# Shaping a minibinder against guanylate kinase

The starting design is a 79-residue minibinder that lays its first two helices against its target, guanylate kinase from Verrucomicrobiota. Every structure and every shift in binding described here comes from computation, not measurement.

Target sequence: MSRTGILFLVSGPSGSGKSTLCRRLAAEGEAQFSISCTTRSPRTGEEHGREYYFLQEEEMVTRVGEGEFLEHAYVHGNHYGTLRSEVSERLAAGIDVVMDIDVQGAALVRACDDPAIRLALVDLFVMPPDEEELAARLNGRGTDSAEVIELRMRNAIDEMRHWPEYKYRLLSATHEEDYAQFKALLIGERLRVDRLKR

Starting binder: GEEEEEIKKKQEKTKKVAFKEIKKTRKKLNEELKSKKGSPAKVKKYLNQLKGFYEFLKISQIPTEEVKEMIEYIERILQ

Predicted starting complex, target first:
Amino acid sequence: MSRTGILFLVSGPSGSGKSTLCRRLAAEGEAQFSISCTTRSPRTGEEHGREYYFLQEEEMVTRVGEGEFLEHAYVHGNHYGTLRSEVSERLAAGIDVVMDIDVQGAALVRACDDPAIRLALVDLFVMPPDEEELAARLNGRGTDSAEVIELRMRNAIDEMRHWPEYKYRLLSATHEEDYAQFKALLIGERLRVDRLKR
Amino acid sequence: GEEEEEIKKKQEKTKKVAFKEIKKTRKKLNEELKSKKGSPAKVKKYLNQLKGFYEFLKISQIPTEEVKEMIEYIERILQ
């Protein structure tokens, strides 16, 4: 008896280390990244179906109207989105999917009324333990102006206010400690009886 | 600047594409509503498509009072 896949949604402020955790999980073969759609042009070295599905505006608009996106966003004049089928096909095949996603995108996924997505969803917020550590991670070696650091701090603090919307929270320490918890969460969720195919 | 001008061009293209799809979908909706054999499922489908197109305009930072009004109107109909 095989199981359906987990949709592992991971959010956190800039500097939380969430992208590194997600990349390591994928590099170890424990989950796959979903390939997103975008209306921006490919950069040098990018290929359709690898970094993104590069769509024309007309196709993006059509797919939005057909309800094909699990989530979508607009960033600096370009649209981005994750196709529902891109995720659902993998989940049905028993493949775990990891998404490094912002708070707004995660809210859209949580609001999805597809029962398969609702069952698969495991959402995690990764955050530094306090504001002092956040400030240290945002500034690095103190090369930014005080105004830039303050703006980044405000944005990060505002984003962190959303952690209670997530099923799980991880207080970041070392990368190895964080990854051990990160992976333990995924392994534990794989044990759920309601993920077994009938 | 040049970057801001590129964003405005993309917004105008987005607006044109979205309203083209809105016009096509409104035509299909009107035809379905006038049909003696009209399908409630198709009516709901077209209303959801229209909602999606207006939401797309909203997130593309092309907000107008019309966009807000149409989203609210469609949501009431779909309830």

On binder helix 1, K10 and T14 form hydrogen bonds with target N78 and E57, respectively. K13 also lies against target E57, and V17 against target E58 and V61. On binder helix 2, Q49 meets target G65, F53 covers target V61 and G65, and F56 nestles among target M60, V61, V64 and H79. Farther along, I59 rests on target H72 and A73, S60 hydrogen-bonds to target H79, and both S60 and the loop residue Q61 touch target Y74.

Residues belong to the binder unless marked as the target's. Each variant is built from and compared with the reference, meaning the best design so far.

## 1. G1E, Q11A and K45E

Does the G1E, Q11A, K45E variant bind the target more tightly than the starting design? No; predicted binding is weaker, and the reference stands.

G1, at the chain's tip, has no lasting target contact, while Q11 on helix 1 grazes target Y74 and K45 on helix 2 grazes target E66. The variant cannot be placed reliably on the target. A negative charge beside target E66 may be repelled, but the three substitutions cannot be judged separately.

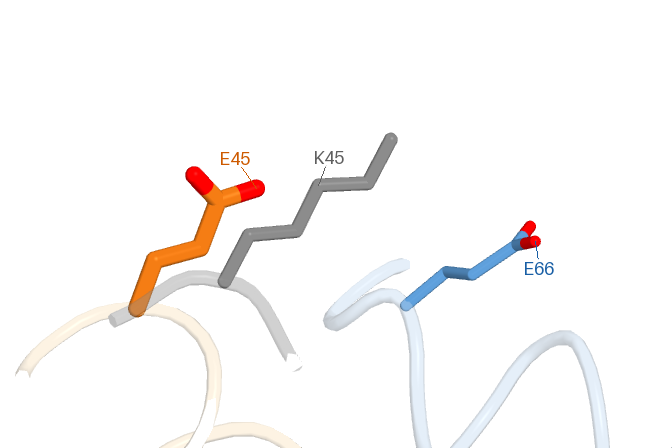
K45E beside target E66, with the old side chain gray, the new one orange and the target blue. Here and below, any dashes link polar atoms that lie close in one sampled model; the text follows the consensus of the predictions, so the two can differ.

## 2. G1S and V17I

Is the G1S, V17I variant better, worse or tied? Tied, near enough, in the prediction, so neither substitution is kept.

Position 1 stays free of the target. Isoleucine, one carbon larger than valine, keeps the contacts with target E58 and V61 and also reaches target E57. Meanwhile K13 loses its hold on that same glutamate, so gain and loss may cancel.

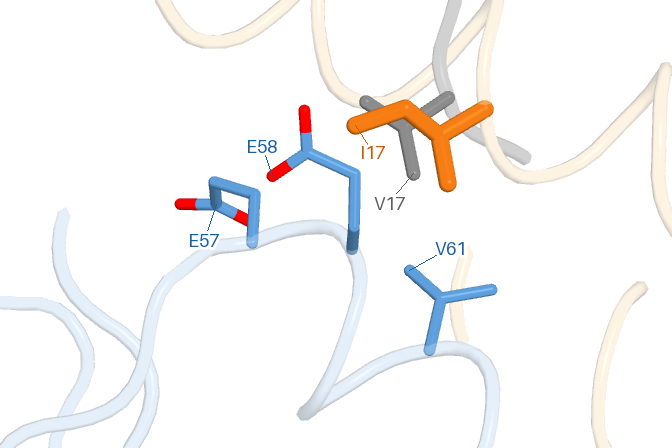
V17I with target E57, E58 and V61.

## 3. F56L and S60Q

Do F56L and S60Q reduce affinity for the target? Yes, predicted affinity seems to decrease, and both are dropped.

Leucine offers less surface than the phenyl ring that lies among target M60, V61, V64 and H79. Glutamine may be too long to reproduce serine's hydrogen bond to target H79. Either could matter, but no trustworthy arrangement emerges to show the new contacts.

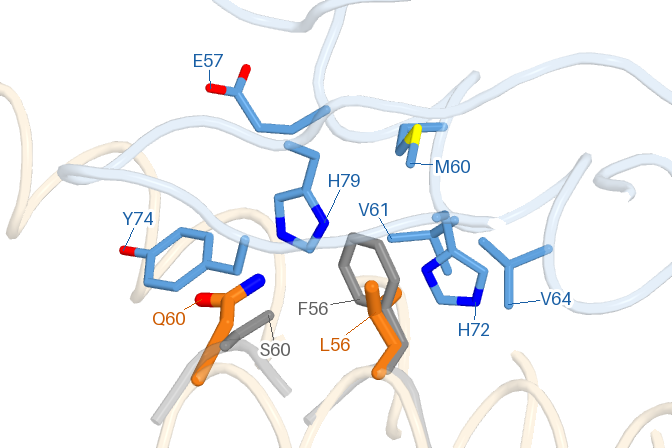
F56L and S60Q with target residues including M60, V61, V64, Y74 and H79.

## 4. G52V and F56V

Does binding rise after G52V and F56V? No, it is predicted to fall, leaving the reference unchanged.

G52, on helix 2, only skims target V64, whereas F56, a turn away, is broadly engaged. The variant's placement is uncertain. Valine probably cannot fill the ring's space, and two side chains that branch next to the backbone may also weaken the helix.

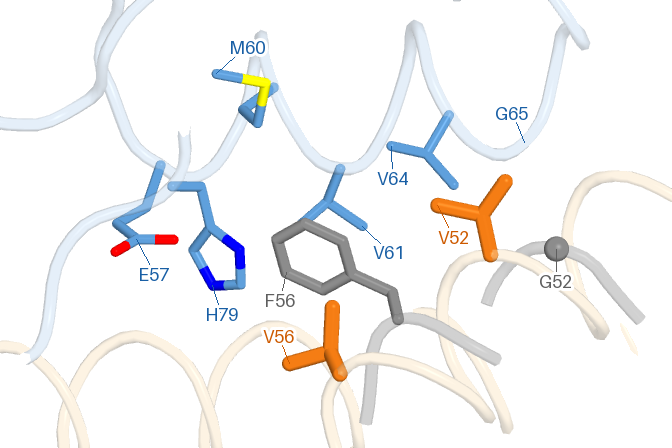
G52V and F56V, laid onto the earlier design's pose, near target M60, V61, V64, G65 and H79.

## 5. K27S and G52N

Can the K27S, G52N variant out-bind the reference? Yes, by a large predicted margin, and it becomes the new reference.

Position 27, on helix 1, makes no stable target contact in either form. Where glycine hardly reached the target, N52 lies against target V64 and G65 and hydrogen-bonds to their backbone. Elsewhere, I7 now meets target H76, and T14 meets target H79. An amide pairing with exposed backbone is a plausible source of the gain, although G52N is not tested alone.

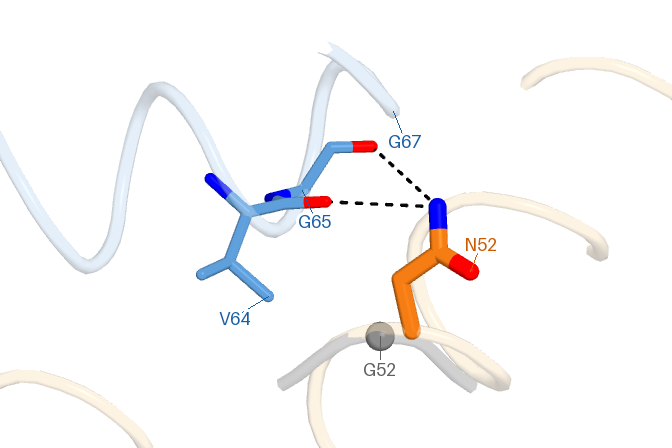
G52N with target V64, G65 and G67.

## 6. K13Y, F56E and S60I

Does the K13Y, F56E, S60I variant bind more tightly than the reference? No; modelled binding is far weaker, and it is discarded.

K13 only brushes target E57 and E58 in the reference. F56E brings a charge to a largely hydrophobic patch, and S60I removes the hydroxyl that bonds to target H79. Both look costly, though the variant yields no dependable complex to inspect.

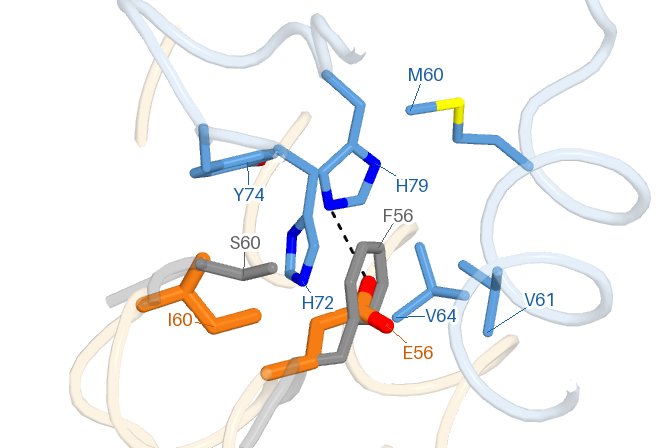
F56E and S60I with target M60, V61, V64, H72, Y74 and H79.

## 7. R26Y and V43I

Better, worse or tied: where do R26Y and V43I leave the binder? Better, by prediction, and both carry forward.

Neither position 26 on helix 1 nor position 43 on helix 2 holds the target before or after, and F56 even loses its contact with target M60. The contacts do not explain this gain.

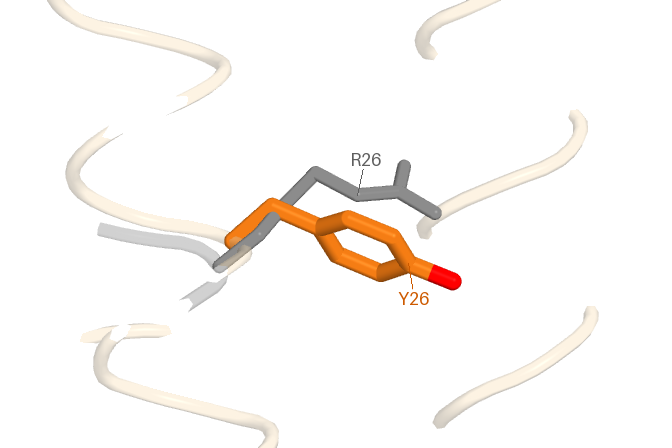
R26Y, with no target residue close enough to draw.

## 8. G1S and E55Q

Do G1S and E55Q lower affinity? No, computed affinity seems steady, and the reference stays.

Position 1 again finds no partner. On helix 2, exchanging the unengaged E55 for a neutral amide brings only a faint touch on target L108, apparently too little to matter.

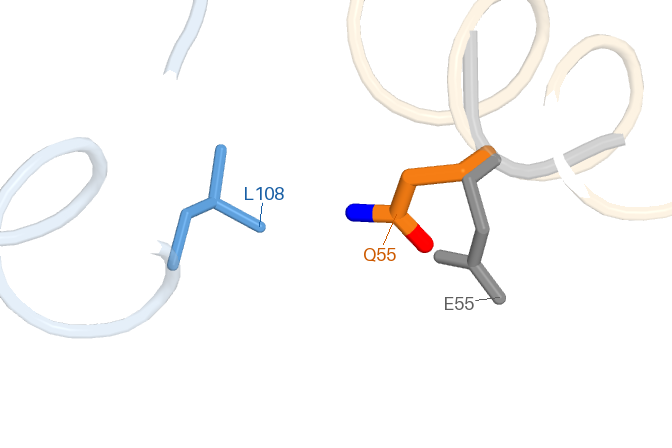
E55Q with target L108.

## 9. T14K, F53N and F56V

Does binding rise with T14K, F53N and F56V? No, it falls steeply in the prediction, and none is retained.

In the reference, T14 hydrogen-bonds to target E57 and touches target H79, while the two phenylalanines together cover target V61, V64, G65 and H79. The variant has no convincing position on the target. Losing both rings probably strips away much of the hydrophobic interface, and long lysine may fit poorly in threonine's place.

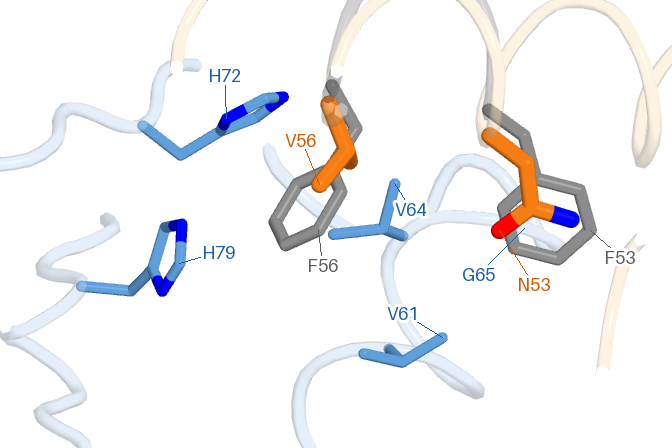
F53N and F56V, laid onto the earlier design's pose, with target V61, V64, G65, H72 and H79.

## 10. K45Y and F53D

Can the K45Y, F53D variant out-bind the reference? No, it is predicted to fall far short and is set aside.

K45 is marginal beside target E66, whereas F53 covers target V61 and G65. The new contacts cannot be established, but burying charged aspartate against that nonpolar surface would likely be expensive. K45Y may share the blame.

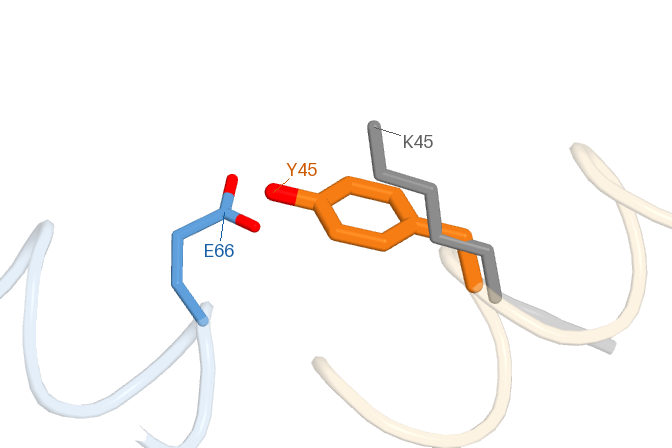
K45Y, laid onto the earlier design's pose, beside target E66.

## 11. K10S, V17I and E55L

Does the K10S, V17I, E55L variant grip more tightly than the reference? Yes, it is modelled to bind more tightly and takes over as the reference.

K10 leans on target G77; the shorter S10 keeps that contact and hydrogen-bonds to both the glycine's backbone and target Y74. L55 settles against target L108, a hydrophobic pairing that glutamate lacked. I17 has the same partners as valine. Elsewhere, E3 gains a hydrogen bond to target H76, and T14 trades packing for a hydrogen bond to target H79 as S60 loses its own. Since V17I was part of an earlier tie, S10 and L55 are the likelier contributors, though neither is isolated.

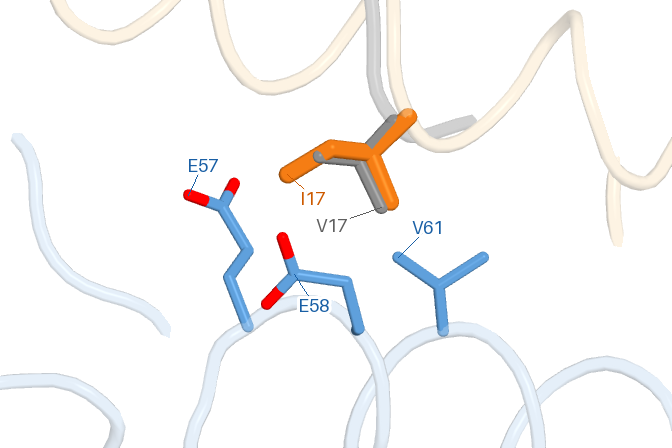
V17I alongside target E57, E58 and V61.

## 12. N52M and F56V

Is the N52M, F56V variant better, worse or tied? Far worse, as computed, so the reference holds.

Methionine cannot replace asparagine's hydrogen bond to the backbone of target G65, and valine is unlikely to span target V61, V64, H72 and H79 as F56 does. This remains inference, because the variant's binding geometry is unresolved.

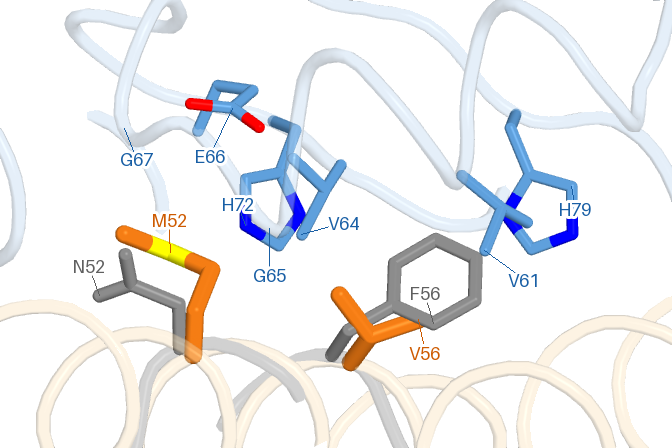
N52M and F56V, laid onto the earlier design's pose, near target V61, V64, G65, H72 and H79.

## 13. Q11L and I17N

Do Q11L and I17N reduce affinity? Yes, predicted affinity seems to drop sharply, and neither is kept.

L11 rests against target Y74 just as glutamine does. N17, however, retains target E58 while losing target E57 and V61, suggesting that a small polar side chain serves poorly here. The hydrogen bonds from E3, S10 and T14 to target H76, Y74 and H79, respectively, also vanish. New packing by I7 and T14, and a restored bond from S60 to target H79, evidently do not compensate.

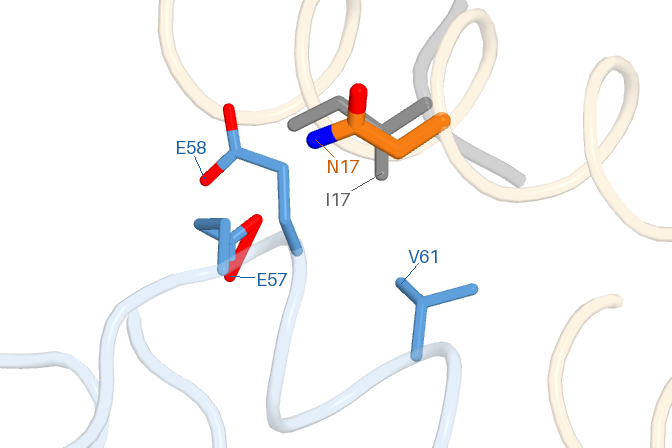
I17N with target E57, E58 and V61.

## 14. I7S and Q49V

Does binding rise after I7S and Q49V? No, modelled binding falls, and the reference remains.

On helix 1, I7 lightly touches target Y74, H76 and G77; serine grazes only the tyrosine. V49 still meets target G65 but cannot make glutamine's hydrogen bond to target E66. The bonds from E3 to target H76 and S10 to target Y74 disappear too, as does E21's contact with target V61, so the cost may be spread across both helices.

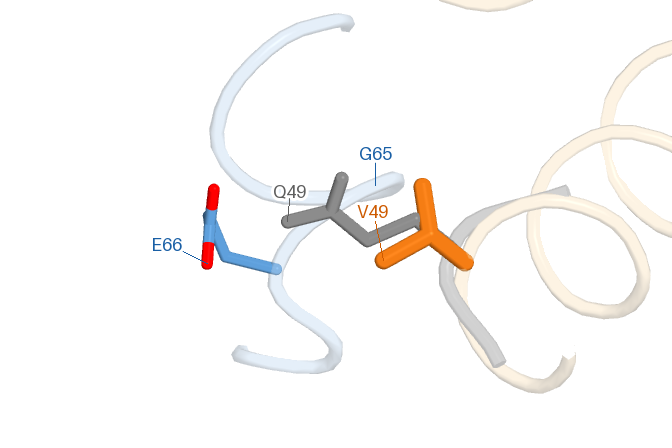
Q49V with target G65 and E66.

## 15. I17M and I59M

Can the I17M, I59M variant out-bind the reference? No, it falls short in the prediction and is not adopted.

M17 keeps target E57 and E58 but, like N17, loses target V61. M59 keeps target H72 and exchanges target A73 for target Q104 and L108, while E3 loses its bond to target H76. Flexible methionine may fit these sites less snugly than branched isoleucine.

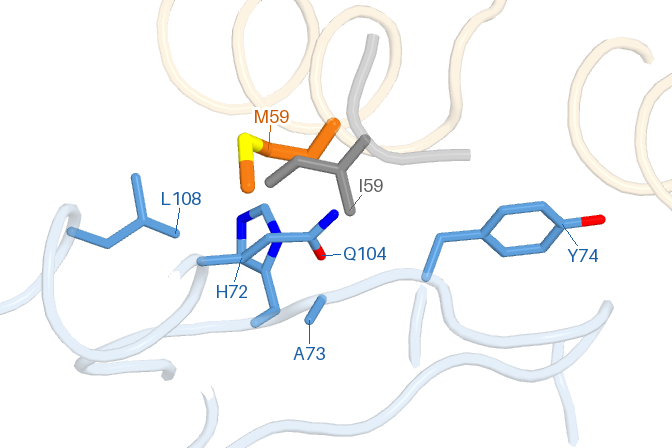
I59M with target H72, A73, Y74, Q104 and L108.

## What this target wants

The best design is variant 11, carrying K10S, V17I, R26Y, K27S, V43I, G52N and E55L. It is predicted to bind far better than the start, with a confidently modelled interface.

Final binder: GEEEEEIKKSQEKTKKIAFKEIKKTYSKLNEELKSKKGSPAKIKKYLNQLKNFYLFLKISQIPTEEVKEMIEYIERILQ

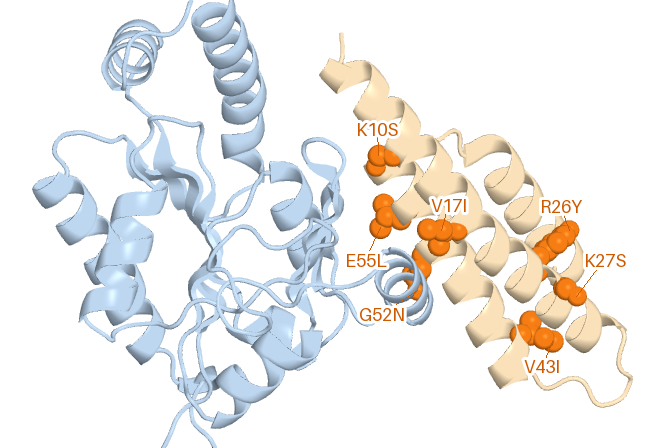
The whole final complex, with the target pale blue, the binder pale orange and side chains that differ from the start as orange spheres.

The predictions favor an aromatic center on helix 2, with F53 over target V61 and G65 and F56 among target V61, V64, H72 and H79. Around it they favor aliphatic side chains: valine or isoleucine at 17 against target V61, leucine at 55 against target L108, and isoleucine at 59 against target H72 and A73.

They also favor well-placed polar groups. The amides of N52 and Q49 bond to the target's G65 backbone and E66, respectively. Small hydroxyl-bearing residues suit position 10, beside target Y74 and G77, and position 14, between target E57 and H79. E3 and E21 add bonds to target H76 and T62.

What the predictions disfavor is shrinking or charging either phenylalanine, giving up the amides at 49 and 52, or losing position 17's reach to target V61. Every variant combines substitutions, so these preferences are inferred. The most consistent is to keep F56, since every variant that replaces it is predicted to bind more weakly.